# Substitutions in a nanobody directed at a helix-turn-helix transcriptional regulator

The starting design was a 121-residue nanobody (VHH) modelled against a helix-turn-helix transcriptional regulator. All structures and binding outcomes here were predicted by computer, and none was measured.

Target sequence: MADEINEIGDRLRWIREARQMNQATFCRLVKIEQQAWNNYERGTRRISLDQALKVCAKTGASLDFIYRGISSALPHDLAMAIEEQQRKGARRR

Starting nanobody sequence: QVQLQESGGGLVQPGGSLRLSCAASGRLSPNDDSSWFRQAPGKEREFVAVALGDDKIAFYADSVQGRFTVSRDDAKNTVYLQMNSLKPEDTAVYYCAIHEAFMGGRSVFYWGQGTQVTVSA

Structure prediction before any mutation:
């Protein structure tokens, strides 16, 4: 539903922020069009499987994390960096 | 497995140039991404440049586009950052990073210890 798509978008943003890249740079890394990526992060469009696989290939993220929020299969370094981005967002609000 | 050692930092006047080097202790795979980040005092670490291993294409932060060039010498197992037309706002500790993008397994990100660049009159 809308909350699920927003949660997917948040996790995609955290993956990008863990790489310390803006959208333009990250989109060139993962080969996704920037407007589409912005829509994925904002939760106005659900990321498709083919596009999510491009993210996984360059970041080590898992489909389970992207779609379901399950962190158990994430590489340790990525999982820690994502947790840091989550904490920064909470503190800044 | 891979240890990174940056060098080439120092004090330089505005408009000057420096070349940073990042020597790897292990052989870099041609497919690894090589990147540079920087952190100024009191600021978060920010992206500077990346050289993609698979496409052999480089990208730059807007703030350094046209002034900085990232390159790799696979024979010397070294990554470079050529910095031209330096400005005081380029003052930071510069970090080299290597990312092994790996399907179905661990993604490993190696960081150097950093080298100080100071641009001041």
């Amino acid at each position: 539903m809308a909350d699920e798509i927003n949660e997917i978008g948040d996790r995609l943003r955290w993956i990008r922020e863990a790489r310390q890249m803006n959208q333009a740079t990250f989109c060139r890394l993962v080969k996704i069009e920037q407007q589409a990526w912005n829509n994925y992060e904002r939760g106005t469009r659900r990321i498709s499987l083919d596009q999510a696989l491009k993210v996984c290939a360059k970041t080590g993220a898992s489909l389970d994390f992207i779609y379901r929020g399950i962190s158990s299969a994430l590489p340790h370094d990525l999982a820690m960096a994502i947790e840091e981005q989550q904490r920064k967002g909470a503190r800044r609000r | 497995q891979v240890q990174l050692q940056e060098s080439g930092g120092g004090l330089v006047q505005p408009g000057g140039s420096l070349r940073l080097s990042c020597a790897a202790s292990g052989r870099l795979s041609p497919n690894d991404d090589s990147s540079w980040f920087r952190q100024a005092p009191g600021k978060e670490r920010e992206f500077v440049a990346v050289a993609l291993g698979d496409d052999k294409i480089a990208f730059y932060a807007d703030s350094v586009q046209g002034r900085f060039t990232v390159s790799r010498d696979d024979a010397k197992n070294t990554v470079y950052l050529q910095m031209n037309s330096l400005k005081p706002e380029d003052t930071a500790v510069y970090y080299c990073a290597i990312h092994e993008a790996f399907m179905g397994g661990r993604s490993v990100f190696y960081w150097g210890q950093g080298t100080q660049v100071t641009v001041s009159a």

Residues are numbered sequentially along each chain, without an antibody numbering scheme. The nanobody's Asp33 (CDR1) formed a salt bridge with target Lys58. In CDR2, Asp54 paired with target Lys31 and Lys58, Asp55 paired with target Lys31, and Phe59 lay against the helical target residues Arg28 and Leu29. In CDR3, His99 rested on target Lys58 and Thr59, and Phe109 on target Arg19. The framework also took part: Phe37 and Arg45 met target Gln20, Phe47 covered target Met21 and Thr25, and Glu44 paired with target Lys88.

Each variant was made from, and compared with, the best design at that point, called the working design. All substitutions were in the nanobody.

## Tyrosine in place of Phe59, leucine in place of Arg106, alanine in place of Ser107

Once these substitutions were introduced, the predicted interaction weakened, and the starting design was retained. Phe59 had lain against target Arg28 and Leu29, while CDR3 residues Arg106 and Ser107 had only grazed the region around target Pro75. The variant could not be placed reliably, leaving the cause unresolved.

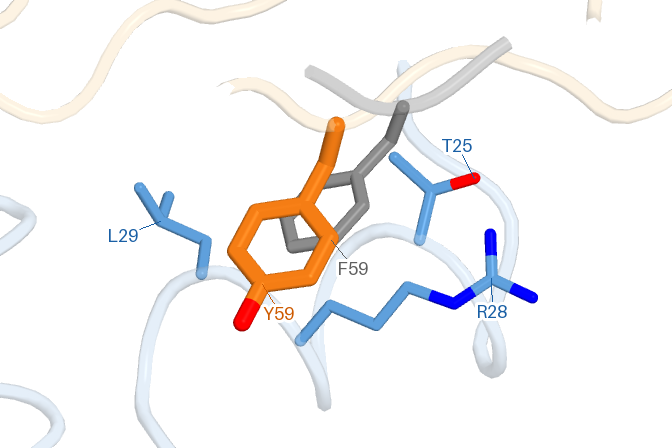
Tyrosine in place of Phe59 near target Thr25, Arg28 and Leu29, with the old side chain gray, the new one orange and target residues blue. Throughout, dashed lines are the polar contacts of just the one model drawn; only those that persist from model to model count as bonds in the text.

## Threonine in place of Ile57, threonine in place of His99

Checked in silico, this pair looked like an upgrade, and it became the working design. Ile57 (CDR2) had brushed target Arg28, whereas threonine made no lasting contact. Thr99 gave up the histidine's packing and only skimmed target Arg19 and Lys58. Meanwhile, the nanobody's Ser107 gained a hydrogen bond to the backbone of target Ala57. A smaller residue at 99 may have let CDR3 settle closer, although neither substitution was tested alone.

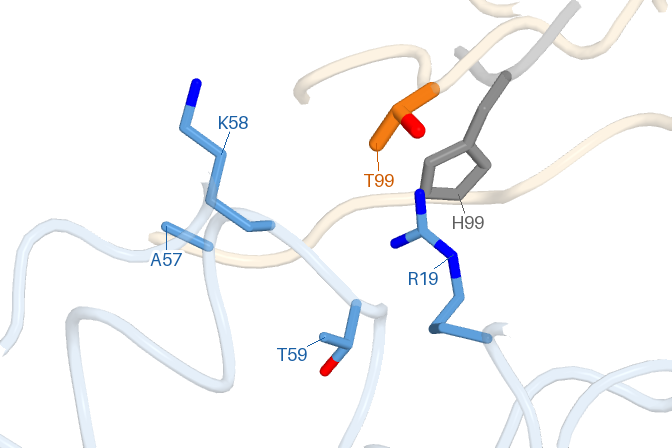
Threonine in place of His99, with target Arg19, Ala57, Lys58 and Thr59.

## Tryptophan in place of Phe109

This substitution was classed as strongly enhancing predicted affinity and was carried forward. Tryptophan preserved the CDR3 packing against target Arg19 and added a hydrogen bond to the backbone of target Lys58. The nanobody also gained hydrogen bonds from Arg45 to target Gln20, and from Arg106 to the backbone of target Gly60 and Ala61. Indole offers both a broad face for arginine and an NH donor that phenylalanine lacks, which probably explained the gain.

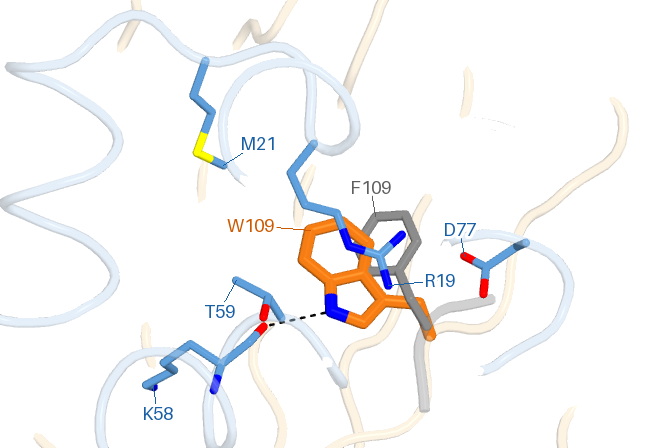
Tryptophan in place of Phe109, with target Arg19, Met21, Lys58, Thr59 and Asp77.

## Phenylalanine in place of Leu52, arginine in place of Gly105

These substitutions seemed to hurt modelled binding badly and were discarded. Leu52 (CDR2) had lightly touched target Arg28, Leu29, Lys31 and Lys58, and Gly105 (CDR3) had shared a backbone-to-backbone hydrogen bond with target Ala57. No dependable pose emerged. Either larger residue could have crowded the interface.

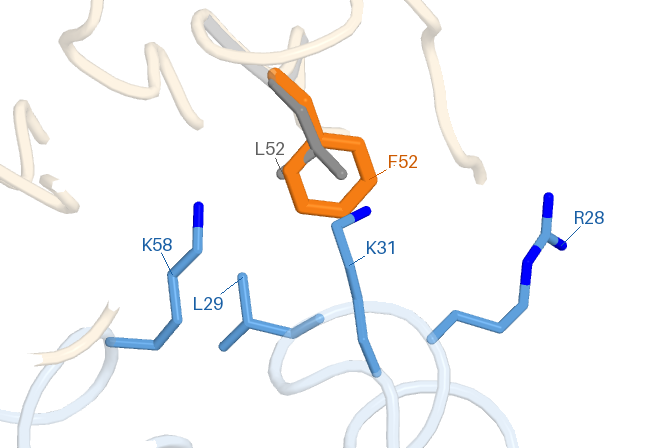
Phenylalanine in place of Leu52, laid onto the earlier pose, with target Arg28, Leu29, Lys31 and Lys58.

## Tryptophan in place of Phe59, glutamate in place of Arg106, threonine in place of Ser107

With these three changes, predicted affinity worsened greatly, and the working design stood. Trp59 kept the phenylalanine's contacts with target Thr25, Arg28 and Leu29. Glu106, however, lost the arginine's hydrogen bonds to the backbone of target Gly60, Ala61 and Ala73, and its contact with target Ser62. Ser107 had bonded to the target backbone from Ala57 through Gly60; threonine packed there but kept only the Ala57 bond. The nanobody's Gly105 also lost its bond, suggesting that CDR3 had loosened.

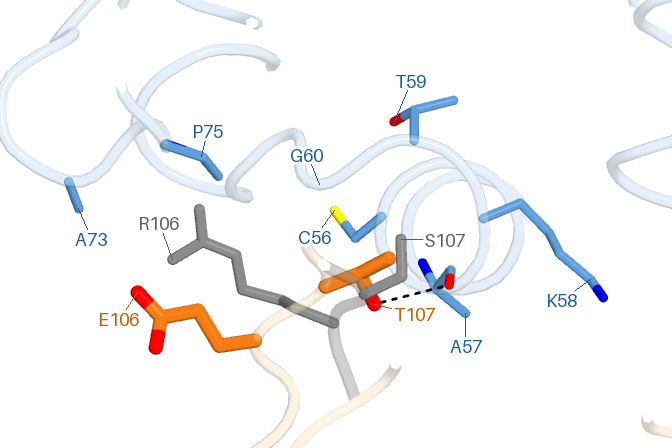
Threonine in place of Ser107 and glutamate in place of Arg106, with target Cys56 through Gly60, Ala73 and Pro75.

## Threonine in place of Asp54, tryptophan in place of Phe59, lysine in place of Arg106

Set against this variant, the working design remained by far the better predicted binder. The variant's position on the target was uncertain. Threonine lacked the charge for Asp54's salt bridge with target Lys58, and lysine, though positive, offers fewer hydrogen-bonding directions than arginine. Their effects could not be separated from that of the larger ring at 59.

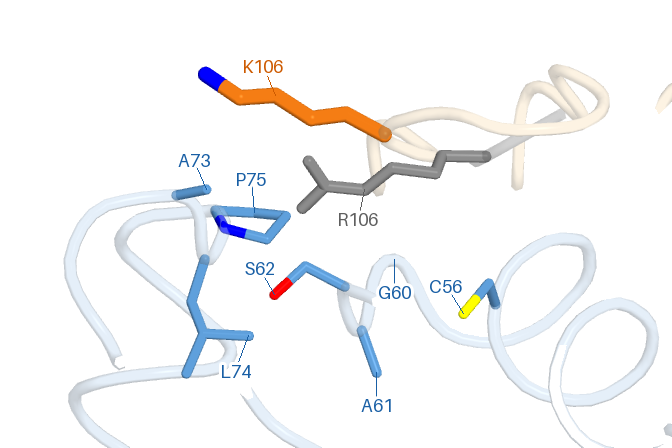
Lysine in place of Arg106, with target Cys56, Gly60 through Ser62, and Ala73 through Pro75.

## Glutamate in place of Asp33

Once glutamate was introduced, the predicted interaction weakened sharply, and aspartate was retained. Asp33 had paired with target Lys58, and the variant had no reliable pose. Because the charge was unchanged, this CDR1 site appeared to depend on side-chain length.

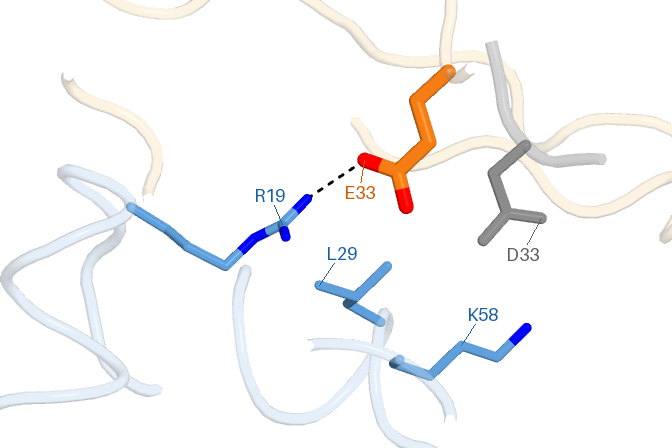
Glutamate in place of Asp33, with target Arg19, Leu29 and Lys58.

## Leucine in place of Phe102, glycine in place of Met103, isoleucine in place of Val108

In silico, this CDR3 variant looked like an improvement, and it became the working design. Positions 102 and 103 had no sustained target contact before or after. Ile108 reached target Pro75, a nonpolar loop residue that valine had not engaged. The nanobody's Ser107 gained packing on target Ala57 and a hydrogen bond to the backbone of target Cys56, while Arg106 released target Gly60, Ala61 and Ser62. Those arginine contacts thus seemed dispensable. The benefit could have come from the new packing, a reshaped loop or both.

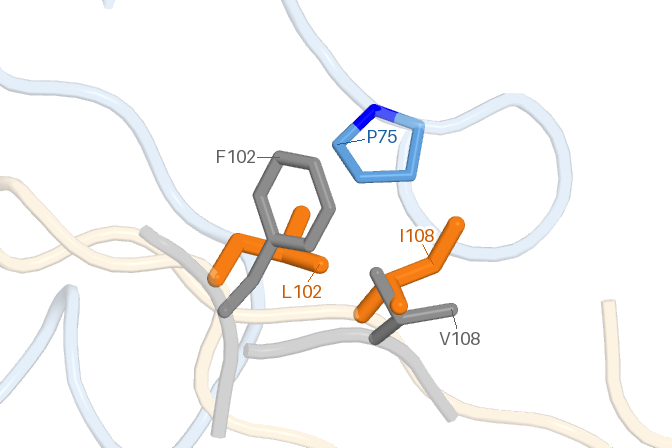
Isoleucine in place of Val108 and leucine in place of Phe102, with target Pro75.

## Isoleucine in place of Asp54, leucine in place of Ile108, leucine in place of Trp109

This variant was classed as strongly reducing predicted affinity and was set aside. The nanobody adopted a different pose. Ile54 touched target Lys58 but could not form a salt bridge, and Leu108 lost target Pro75. Leu109 lay against target Gln20, without the tryptophan's packing on target Arg19 or its backbone hydrogen bond. Losing several anchors together probably allowed the shift.

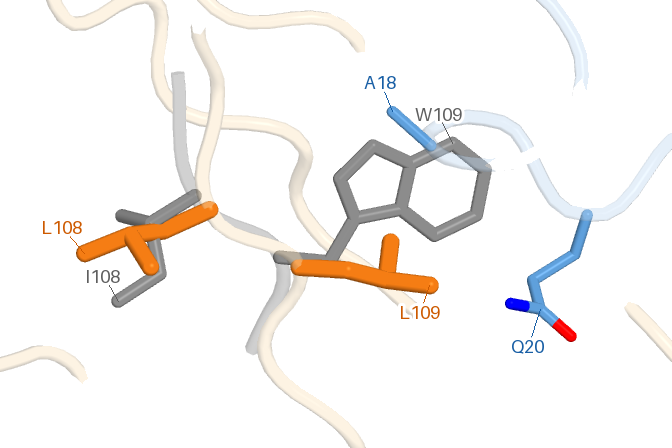
Leucine in place of both Trp109 and Ile108, with the old binder laid onto the new pose beside target Ala18 and Gln20.

## Isoleucine in place of Ala58, aspartate in place of Gly105, aspartate in place of Ser107

The combination appeared very harmful to modelled binding and was dropped. The nanobody's Ala58 (CDR2) had only grazed target Arg28, but Gly105 and Ser107 had bonded to the target backbone at Cys56, Ala57 and Gly60. No trustworthy placement was found. Aspartates would be expected to fit poorly here, since exposed carbonyls at a helix end favor hydrogen-bond donors over negative charge.

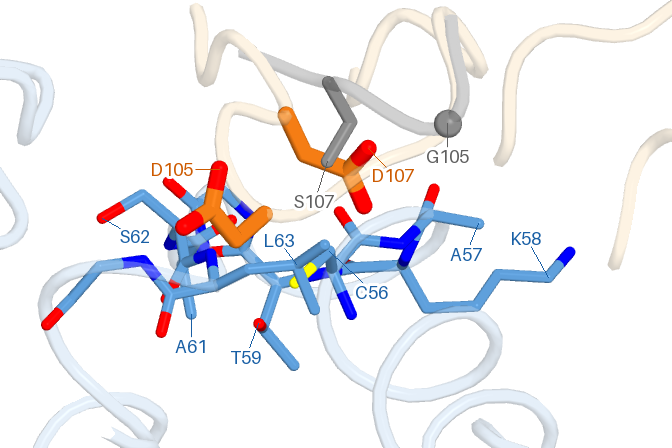
Aspartate in place of both Ser107 and Gly105, laid onto the earlier pose, with target Cys56 through Asp64.

## Glycine in place of Asp54, threonine in place of Arg106, histidine in place of Ser107

Predicted affinity fell steeply with these substitutions, which were not kept. The pose was again uncertain. Arg106 had by then only brushed target Cys56, so the likelier causes were removal of Asp54's salt bridge and the bulk of histidine where serine had met the target backbone.

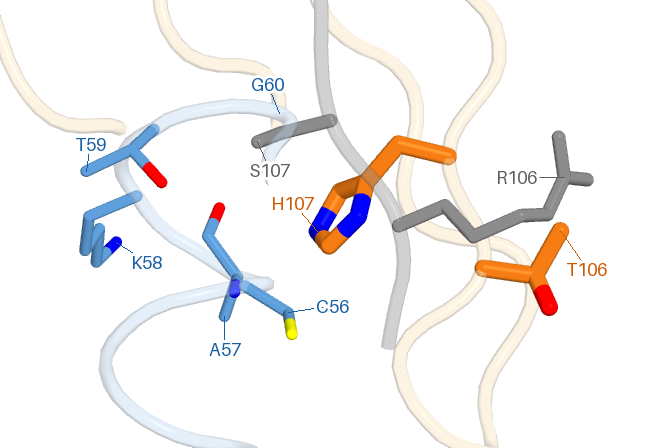
Histidine in place of Ser107 and threonine in place of Arg106, with target Cys56 through Gly60.

## Methionine in place of Ser107

With methionine here, the variant was predicted to be outperformed by the working design, which was retained. Methionine lay along target Ala57 through Gly60 but lost the serine's hydrogen bonds, and neighboring Gly105 lost its bond to target Ala57. A new backbone bond between the nanobody's Phe47 and target Gln20 did not compensate. This isolated change suggested that a small hydrogen-bonding residue suited the site better than wider nonpolar contact.

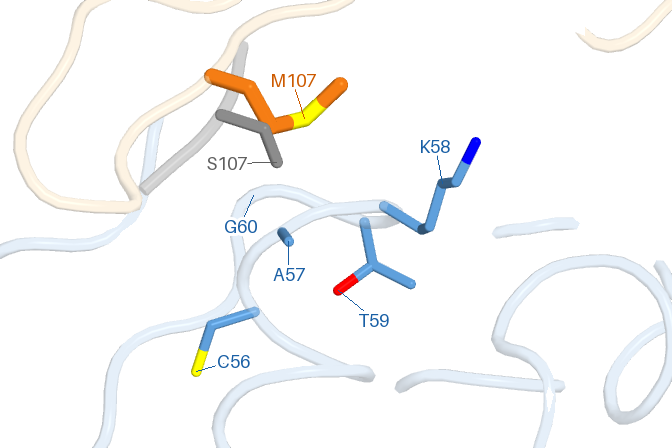
Methionine in place of Ser107, with target Cys56 through Gly60.

## Glutamine in place of Phe59, leucine in place of Arg106

Once both were introduced, the modelled interaction became much weaker, and the pair was rejected. Gln59 touched and hydrogen-bonded to target Arg28 but lost target Thr25 and Leu29, while Leu106 made no lasting contact. The nanobody's Phe37 and Arg45 stopped packing on target Gln20, and Ile108 left target Pro75. Its Trp109 gained contact with target Thr59, and its Glu44 bonded to target Gln20 but approached the like-charged target Glu84. Loss of the aromatic ring may have unsettled the whole interface.

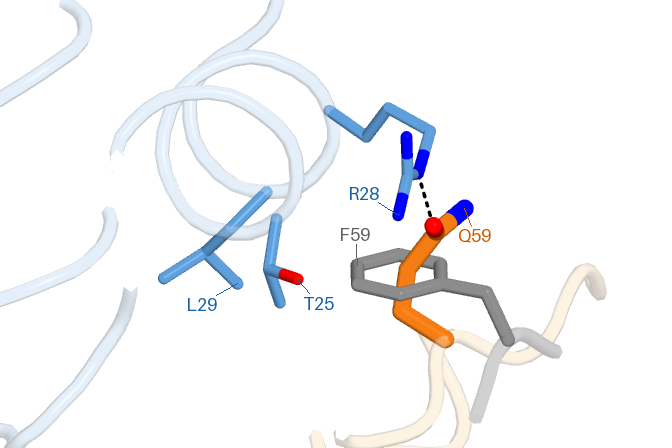
Glutamine in place of Phe59, with target Thr25, Arg28 and Leu29.

## Aspartate in place of Trp109

Assessed computationally, aspartate looked like a major downgrade, so tryptophan stayed. Asp109 formed a salt bridge with target Arg19 but gave up the ring's packing and the bond to the backbone of target Lys58. Packing by Phe37 and Arg45 on target Gln20, and by Ile108 on target Pro75, also disappeared. Complementary charge was apparently a poor replacement for a large ring.

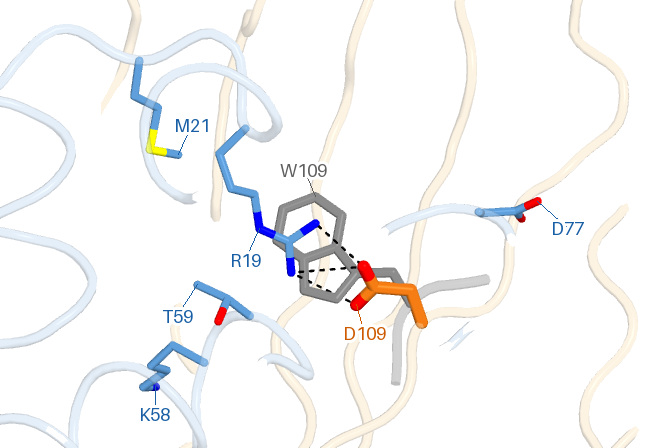
Aspartate in place of Trp109, with target Arg19, Met21, Lys58, Thr59 and Asp77.

## Tryptophan in place of Asp54, isoleucine in place of Phe59, glutamine in place of Ser107

These substitutions were classed as greatly lowering predicted affinity and were not adopted. The variant could not be positioned with confidence. It lacked an acidic partner for target Lys58 and the ring over target Leu29, and had a longer residue at the CDR3 backbone contact; any of these could have contributed.

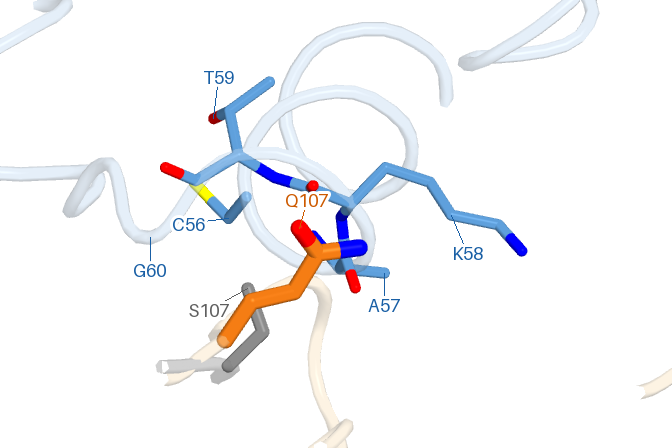
Glutamine in place of Ser107, laid onto the earlier pose, with target Cys56 through Gly60.

## Phenylalanine in place of Leu52, valine in place of Asp55, arginine in place of Ser107

This set seemed to damage modelled binding severely and was discarded. No reliable complex was obtained. Valine could not reproduce Asp55's salt bridge with target Lys31, and phenylalanine and arginine both added bulk near the target, so no single cause stood out.

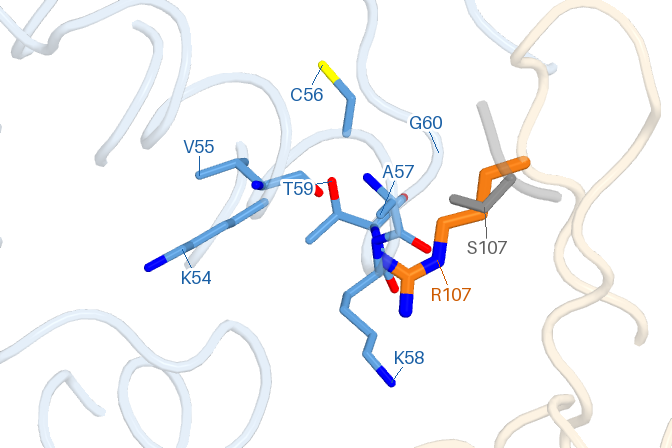
Arginine in place of Ser107, laid onto the earlier pose, with target Lys54 through Gly60.

## Glutamine in place of Asp33

With glutamine, predicted affinity worsened greatly, and the working design was unchanged. The variant had no dependable pose and lacked the charge that had paired with target Lys58. Glutamate had fared similarly despite its charge, suggesting that the short reach of aspartate mattered.

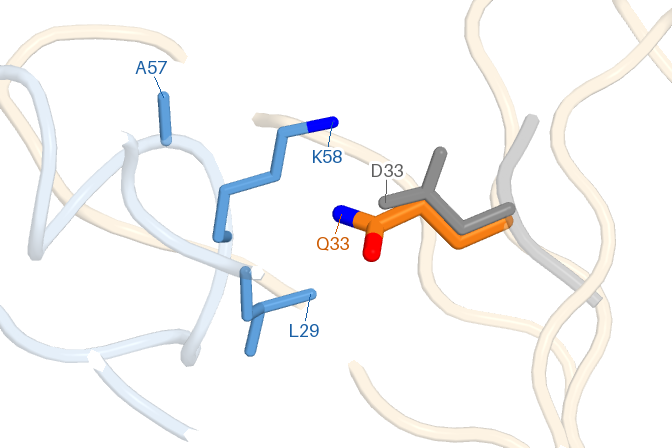
Glutamine in place of Asp33, laid onto the earlier pose, with target Leu29, Ala57 and Lys58.

## The final design

The best design carried threonine in place of Ile57 and His99, leucine in place of Phe102, glycine in place of Met103, isoleucine in place of Val108 and tryptophan in place of Phe109. It was predicted to bind far better than the starting design, with a confidently modelled interface that also included packing and a hydrogen bond between framework Trp111 and target Asp77.

Final nanobody sequence: QVQLQESGGGLVQPGGSLRLSCAASGRLSPNDDSSWFRQAPGKEREFVAVALGDDKTAFYADSVQGRFTVSRDDAKNTVYLQMNSLKPEDTAVYYCAITEALGGGRSIWYWGQGTQVTVSA

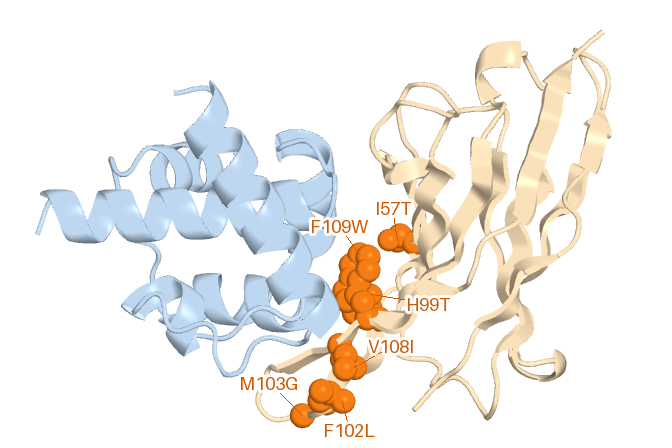
The final complex, with the target pale blue, the nanobody pale orange and side chains that differ from the start as orange spheres.

## What the target wants from a binder

The predictions favored tryptophan at nanobody position 109, lying against target Arg19 and bonding to the backbone of target Lys58. They also favored aspartate at 33, facing target Lys58, and serine at 107, where it and Gly105 met the target backbone around Ala57. Single substitutions supported the preferences at 33, 107 and 109.

Less directly, the predictions favored aspartates at 54 and 55 for target Lys58 and Lys31, phenylalanine at 59 over target Thr25, Arg28 and Leu29, and isoleucine at 108 against target Pro75; these were changed only in combinations. Framework contacts around target Gln20 and Met21 completed the interface but were not tested by substitution.

The changes to avoid, on these predictions, were lengthening Asp33, removing the CDR2 acids, enlarging residues 52, 105 or 107, and trading the rings at 59 or 109 for polar contacts.